The starting design was a 91-residue helical minibinder directed at a bacterial MIP18 family-like domain-containing protein.

Target sequence: MTDKNIDETKTIPSEEEIKNVLMAVEDPEIHINIIDLGLIYKIERDEINHQVSVDMTLTTPACPYGPQLLGQTHAILARLPNVKDVKINTVWSPKWDPRVHASESAQMMLGLI

Starting binder sequence: SAKQIRKMYENFIIAMVAALREGDFKAFAFFLKQFLQFMPDEPEYQKEAVRILKEEIKKLSEEDKKRLAKVAEKKSADDPALREMFKKILR

All structures and binding outcomes described here were computed, and none was measured.

The binder's first helix lay across target Pro64 and Pro67, with Gln4, Lys7, Met8, Asn11 and Phe12 making the contacts and Asn11 hydrogen-bonding to the Pro64 backbone. On the second helix, Phe30 rested against target Leu70, His74 and Ile88, Phe31 against Gly71, and Phe38 against Leu58, Leu70, Thr90 and Trp92. Between them, binder Gln34 touched Leu70 and hydrogen-bonded to Thr90 and the Ile88 backbone. Lys75, on the fourth helix, formed a salt bridge with target Asp85.

Each design was made from, and compared with, the parent sequence, meaning the best binder up to that point.

## Design 1

The predicted outcome for Asp78→Glu was a wash against the parent sequence. In a binder loop, Asp78 had no lasting contact with the target. The longer glutamate formed a salt bridge with target Lys87 but also approached the negatively charged Asp85, so attraction and repulsion may have cancelled. The mutation was not kept.

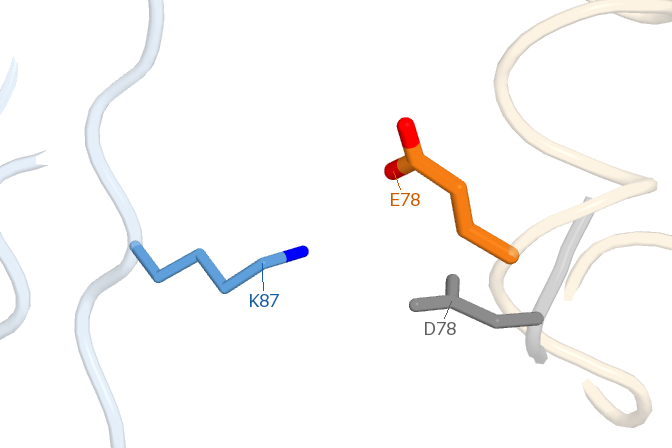
Asp78→Glu near target Lys87, with the old binder overlaid on the new pose; in close-ups, old side chains are gray, new ones orange and target residues blue. Here and below, any dashes link polar atoms that lie close in one sampled model; a bond that most other predictions lack is treated as absent in the text.

## Design 2

Gln37→Tyr, Phe38→Pro and Lys75→Phe made the binder less sticky in the prediction, and it could not be placed reliably on the target. Gln37 had only grazed target Thr90, but Phe38 had covered the patch around Leu58 and Trp92, and Lys75 had paired with Asp85. Proline lacks the ring's reach and tends to disrupt helices, making it a plausible but unproven culprit.

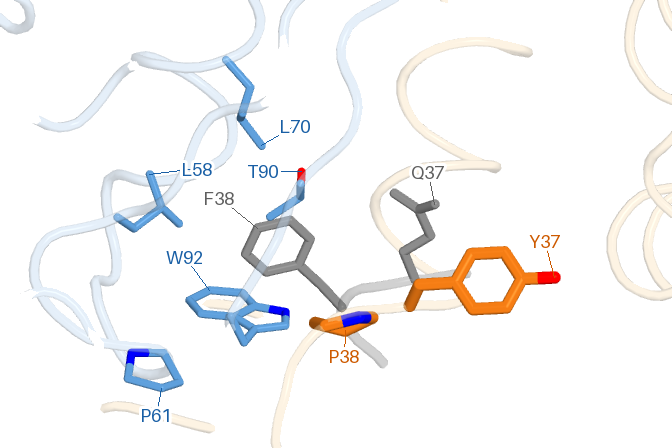
Phe38→Pro and Gln37→Tyr with target Leu58, Pro61, Leu70, Thr90 and Trp92.

## Design 3

With Glu22→Met in place, the modelled binder underperformed the parent sequence and had no dependable docking position. Glu22, on the first helix, had made no steady contact with the target, so the contacts did not explain the decline.

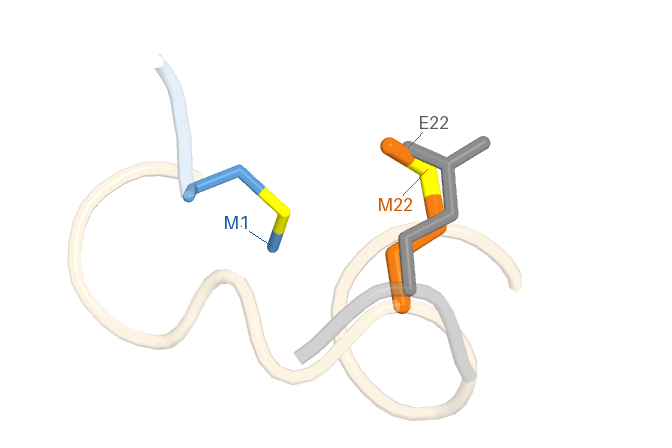
Glu22→Met with target Met1.

## Design 4

The complex bearing Lys7→Phe, Phe30→Met and Phe31→Tyr was predicted to be looser than that of the parent sequence, and its arrangement was uncertain. All three positions had touched the target: Lys7 at Pro64, Phe30 at Leu70, His74 and Ile88, and Phe31 at Gly71. Flexible methionine may have replaced the flat ring at position 30 poorly, but its effect could not be separated from the others.

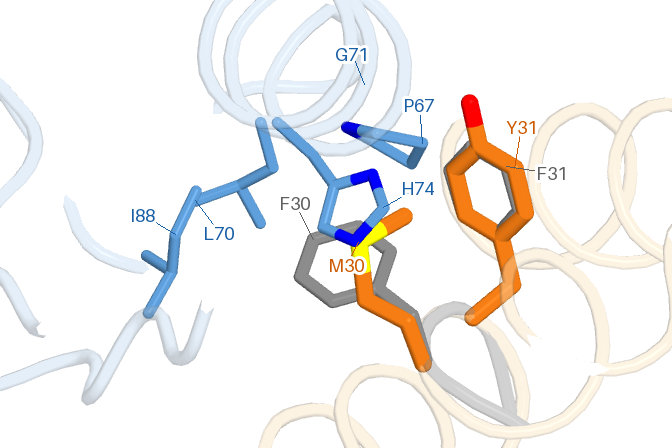
Phe30→Met and Phe31→Tyr, overlaid on the earlier pose, with target Pro67, Leu70, Gly71, His74 and Ile88.

## Design 5

Gln4→Pro, Glu22→Asp and Phe30→Tyr brought a decline in predicted affinity, with no trustworthy pose. Gln4 had lain against target Pro64, while Glu22 had no regular partner on the target. Proline could have disturbed the start of the first helix, and tyrosine brought a polar hydroxyl to the largely nonpolar site by target Leu70 and Ile88. Either might have contributed.

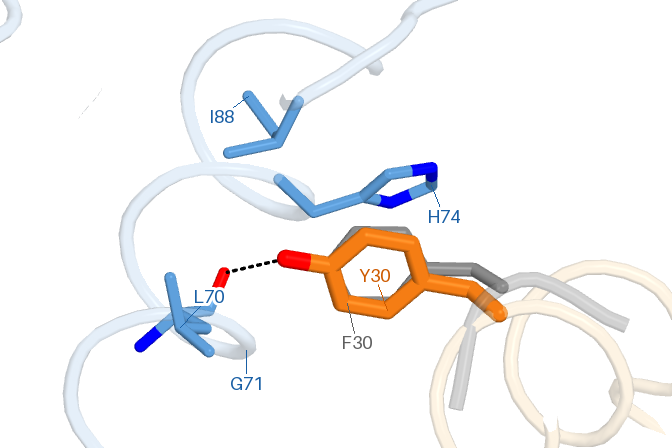
Phe30→Tyr with target Leu70, Gly71, His74 and Ile88.

## Design 6

For Met8→Ile, the computed binding outcome was a loss, and the binder's placement became unreliable. Met8 had nestled against target Pro64 and Pro67. Isoleucine is also hydrophobic, but it is shorter and branches near the backbone, which suggested that the site needed methionine's slender, adaptable shape.

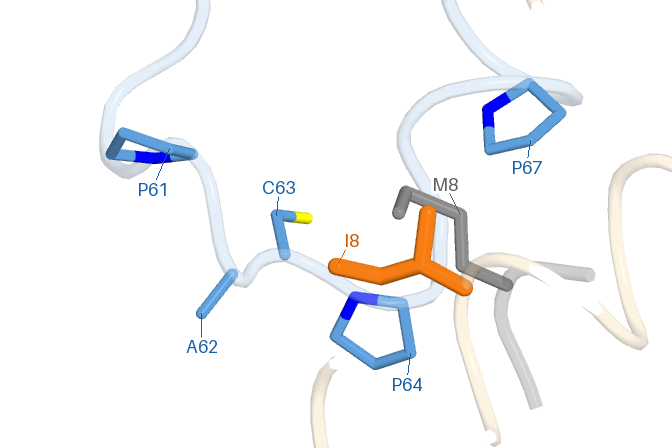
Met8→Ile with target residues Pro61 through Pro64 and Pro67.

## Design 7

Gln4→Glu left the binder no more or less sticky in the model. The side chain traded a contact with target Pro64 for one with Ala62 in the same loop. This edge of the interface apparently tolerated a negative charge on a side chain of similar size, and the parent sequence stayed as it was.

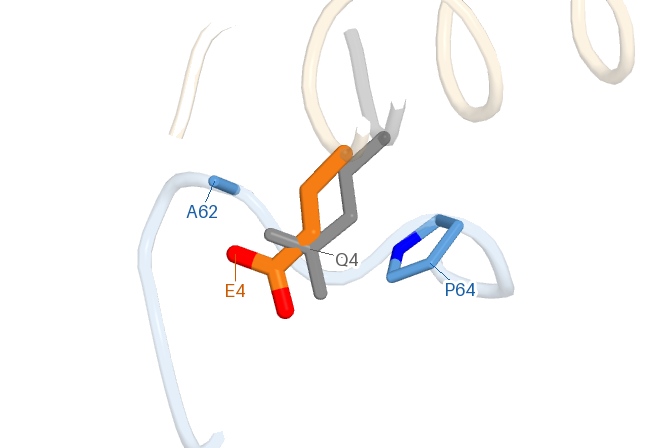
Gln4→Glu with target Ala62 and Pro64.

## Design 8

Carrying Asn11→Ser, Lys26→Arg and Phe38→Ile, the binder was predicted to fall short of the parent sequence, and no clear pose emerged. Lys26 had only brushed target Lys84, whereas the other two residues were well engaged. Serine may have been too short to keep Asn11's hydrogen bond to the target Pro64 backbone, and isoleucine too small to span Leu58, Leu70, Thr90 and Trp92 as Phe38 had.

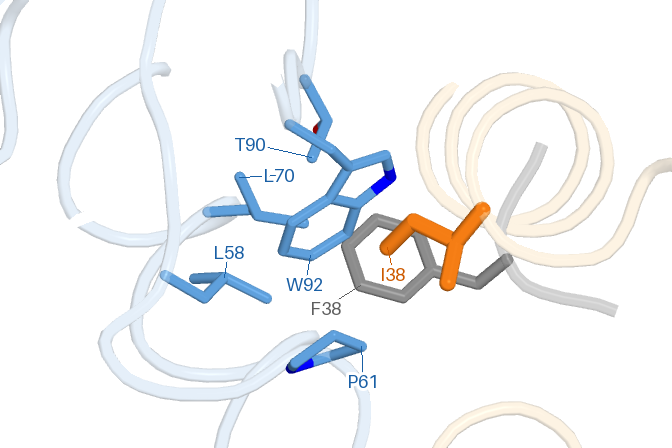
Phe38→Ile with target Leu58, Pro61, Leu70, Thr90 and Trp92.

## Design 9

The modelled complex with Ala15→Leu was far tighter than that of the parent sequence. Ala15 had made no sustained contact, but leucine reached target Pro67 and Gln68, and binder Asn11 also came to rest against Gln68. The larger, helix-friendly side chain probably filled vacant space and extended the hydrophobic strip formed by binder Met8 and Phe12. This design became the parent sequence.

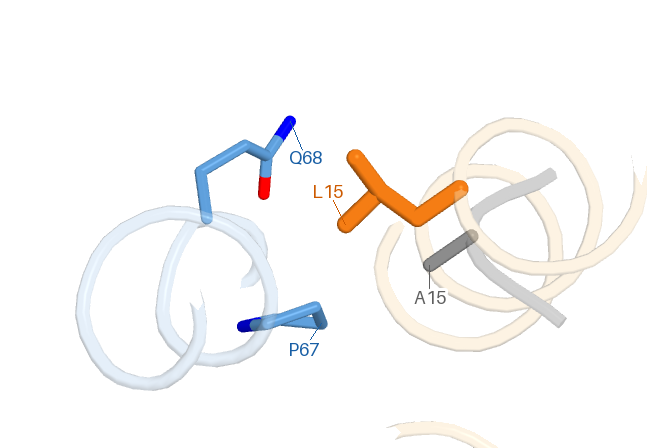
Ala15→Leu with target Pro67 and Gln68.

## Design 10

Predicted affinity fell with Phe35→His, Glu44→Asp and Glu55→Ala. None of these positions, on the second and third helices, held a contact with the target before or after, although binder Asp24 newly touched target Met1. The contacts left the loss unexplained; an effect on the binder's own fold was one possibility.

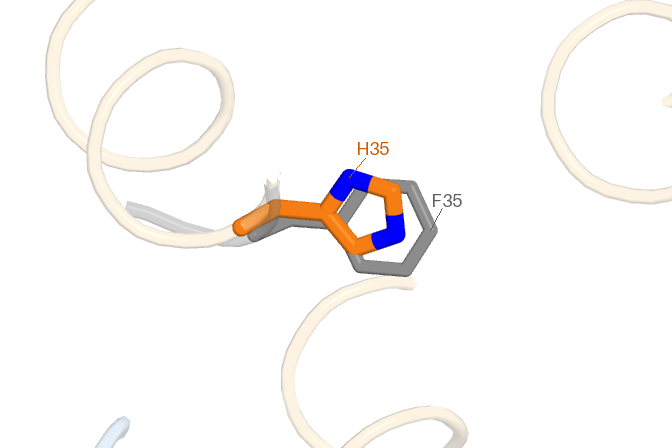
Phe35→His, with no target residue near enough to be shown.

## Design 11

The predicted result of Phe31→Leu, Pro40→Lys and Lys75→Glu was a large gain over the parent sequence. Leu31 only skimmed target Pro67 and Gly71, where Phe31 had pressed on Gly71, and loop position 40 stayed out of contact. Glu75 gave up the salt bridge to target Asp85 and put a like charge beside it. However, binder Lys26 now paired with Asp85 and hydrogen-bonded to the target Lys84 backbone.

Removing Lys75 may have freed Asp85 for a better-placed partner, or the smaller Leu31 may have let the second helix settle differently. No mutation could be credited individually, and all three passed into the new parent sequence.

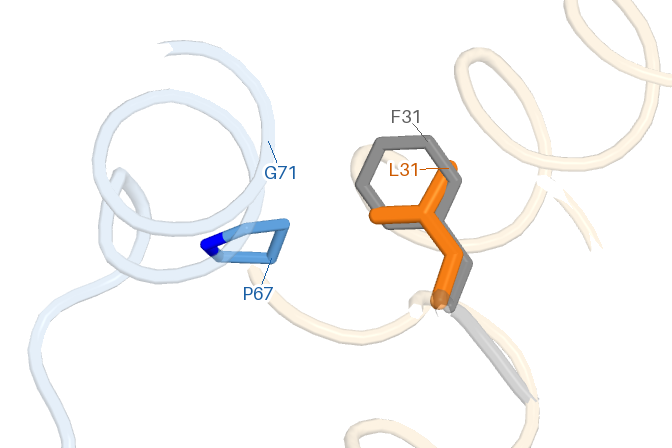
Phe31→Leu with target Pro67 and Gly71.

## Design 12

Met8→Phe, Leu31→Pro and Gln34→Gly rendered the binder far less sticky in the prediction, without a credible pose. In the parent sequence, Met8 had fitted against target Ala62, Pro64 and Pro67, where a rigid ring may not have suited. Leu31 had made little contact, but proline and glycine both threatened the second helix. Glycine also lacked the side chain with which Gln34 had touched target Leu70 and hydrogen-bonded to Thr90.

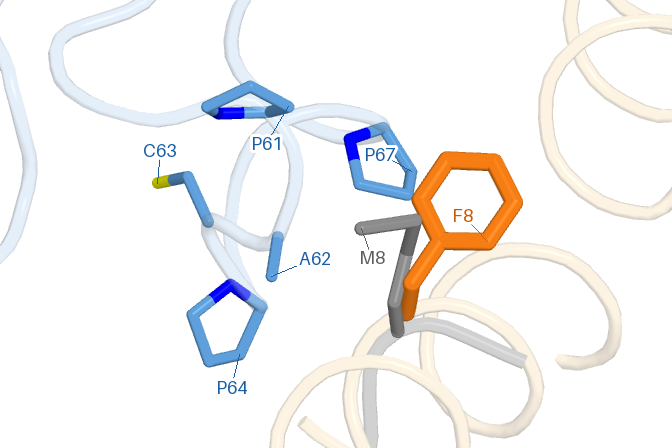
Met8→Phe, overlaid on the earlier pose, with target residues Pro61 through Pro64 and Pro67.

## Design 13

With Ile5→Met, Phe12→Met and Lys26→Tyr, the modelled binder lagged far behind the parent sequence. Met12 still met target Pro67, but Met5 lost Ile5's contact with Ala62. Tyr26 merely grazed target His74, replacing neither the salt bridge to Asp85 nor the hydrogen bond to Lys84.

Elsewhere, binder Gln4 left target Pro64, and Asn11 lost its Pro67 contact and its hydrogen bond to Gln68, while Phe38 picked up Pro67. Both the missing lysine and a loosened first helix could have mattered.

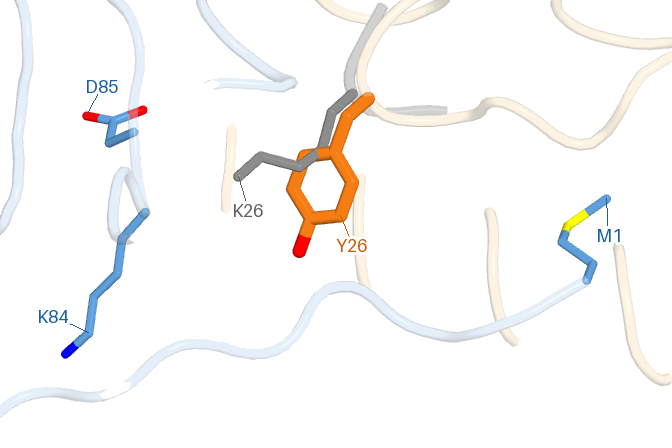
Lys26→Tyr with target Met1, Lys84 and Asp85.

## Design 14

The complex containing Gln4→Ile, Phe12→Tyr and Phe30→His was expected to be much looser, and its geometry was unresolved. The original residues had contacted target Pro64, Pro67 and the Leu70, His74 and Ile88 patch, respectively. Both phenylalanines gave way to more polar rings, which may have been costly to bury, though a contribution from Ile4 could not be excluded.

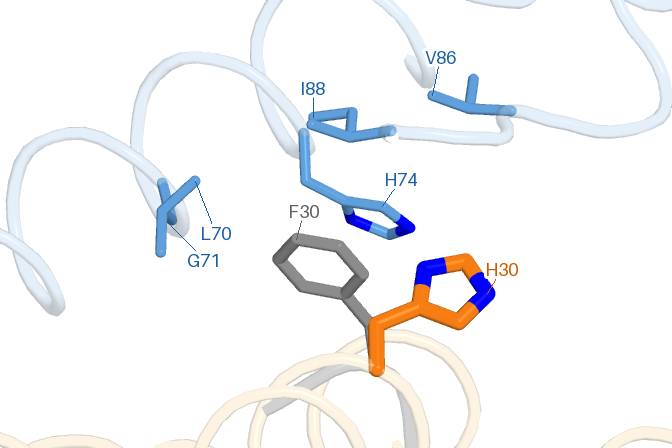
Phe30→His, overlaid on the earlier pose, with target Leu70, Gly71, His74, Val86 and Ile88.

## Design 15

Computed affinity dropped sharply with Phe30→Leu, Leu31→Gly and Gln34→Met, and no reliable binding mode remained. All three sat on the second helix. Leucine offered less surface than Phe30 had to target Leu70, His74 and Ile88, glycine may have destabilized the helix, and methionine could not reproduce Gln34's hydrogen bond to target Thr90. Their separate costs were unknown.

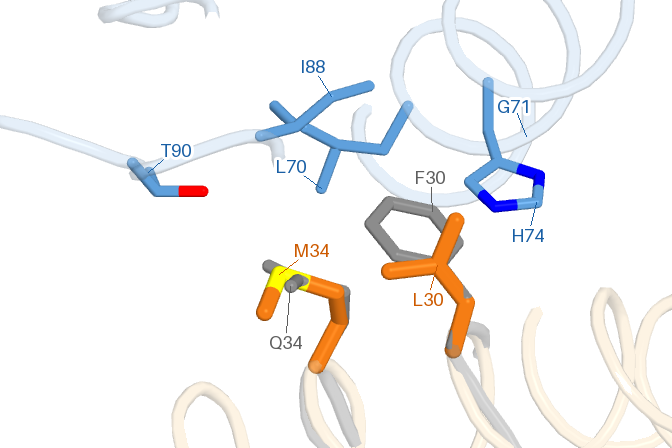
Phe30→Leu and Gln34→Met, overlaid on the earlier pose, with target Leu70, Gly71, His74, Ile88 and Thr90.

## Design 16

The predicted outcome for Phe12→Glu was a large loss, with the binder's position left in doubt. Phe12 had rested on target Pro67, and aromatic rings pair well with proline's nonpolar ring. Glutamate probably both removed that packing and placed an unpartnered charge among hydrophobic side chains.

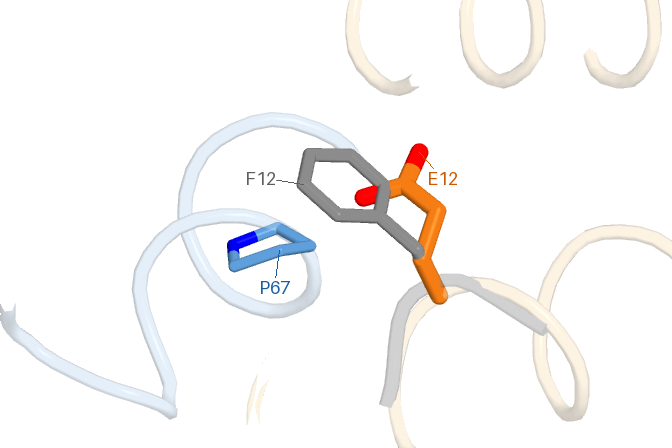
Phe12→Glu with target Pro67.

## Design 17

Leu15→Ser, Leu31→Thr and Lys74→Ile made the modelled binder much less sticky. Ser15 hardly reached target Pro67, where Leu15 had covered both Pro67 and Gln68, and binder Asn11 lost its hydrogen bond to Gln68. Thr31 and Ile74 lost the faint contacts of their predecessors, with target Pro67 and Gly71 and with Asp85, respectively. Given design 9, the smaller residue at position 15 was the likeliest cause.

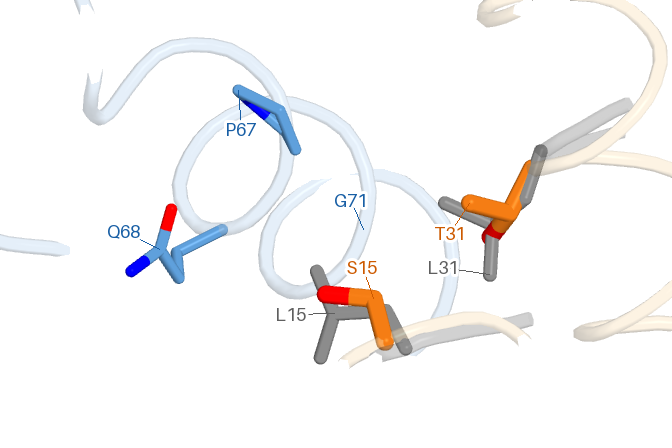
Leu15→Ser and Leu31→Thr with target Pro67, Gln68 and Gly71.

## Design 18

With Phe30→Tyr alone, the binder was predicted to perform far below the parent sequence. Tyrosine kept the contacts with target Leu70, His74 and Ile88 and even added a hydrogen bond to the Leu70 backbone, so lost contacts did not explain the result. Burying the hydroxyl may have cost more than that bond returned, or slightly displaced the ring.

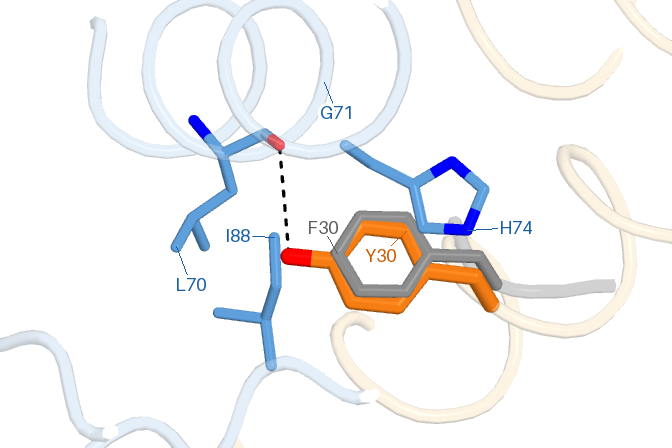
Phe30→Tyr with target Leu70, Gly71, His74 and Ile88.

## The final binder

Design 11 was the best overall, carrying Ala15→Leu, Phe31→Leu, Pro40→Lys and Lys75→Glu. It was predicted to bind far better than the starting design, with a confidently modelled interface.

Final binder sequence: SAKQIRKMYENFIILMVAALREGDFKAFAFLLKQFLQFMKDEPEYQKEAVRILKEEIKKLSEEDKKRLAKVAEKESADDPALREMFKKILR

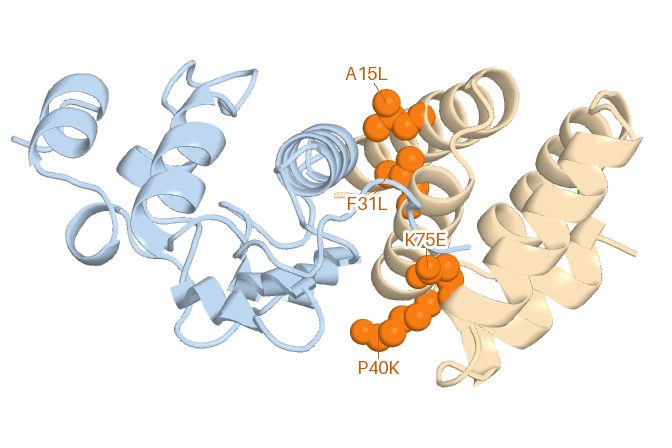
The whole final complex, with the target in pale blue, the binder in pale orange and side chains that differ from the start as orange spheres.

The predictions favored hydrophobic cover for the target's stretch from Ala62 to Gln68: flexible methionine at binder position 8, phenylalanine at 12 and leucine at 15, with Asn11 hydrogen-bonding to target Gln68 and the Pro64 backbone. Position 4, at the edge, accepted glutamine or glutamate in the starting design.

On the second helix, they favored phenylalanine at 30 against target Leu70, His74 and Ile88, and again at 38 against Leu58, Leu70, Thr90 and Trp92. Gln34 supplied a hydrogen bond to target Thr90, and Lys26 a positive charge for Asp85. The support for positions 11, 26, 34 and 38, and for leucine at 31, came from contacts and combined mutations only.

The clearest things to avoid, by these predictions, were isoleucine at 8, a negative charge at 12, a residue as small as alanine at 15 and a ring hydroxyl at 30. Designs that put proline or glycine into the contacting helices also fared poorly. An added salt bridge or hydrogen bond did not by itself guarantee better predicted binding; well-fitted nonpolar packing was the more dependable guide.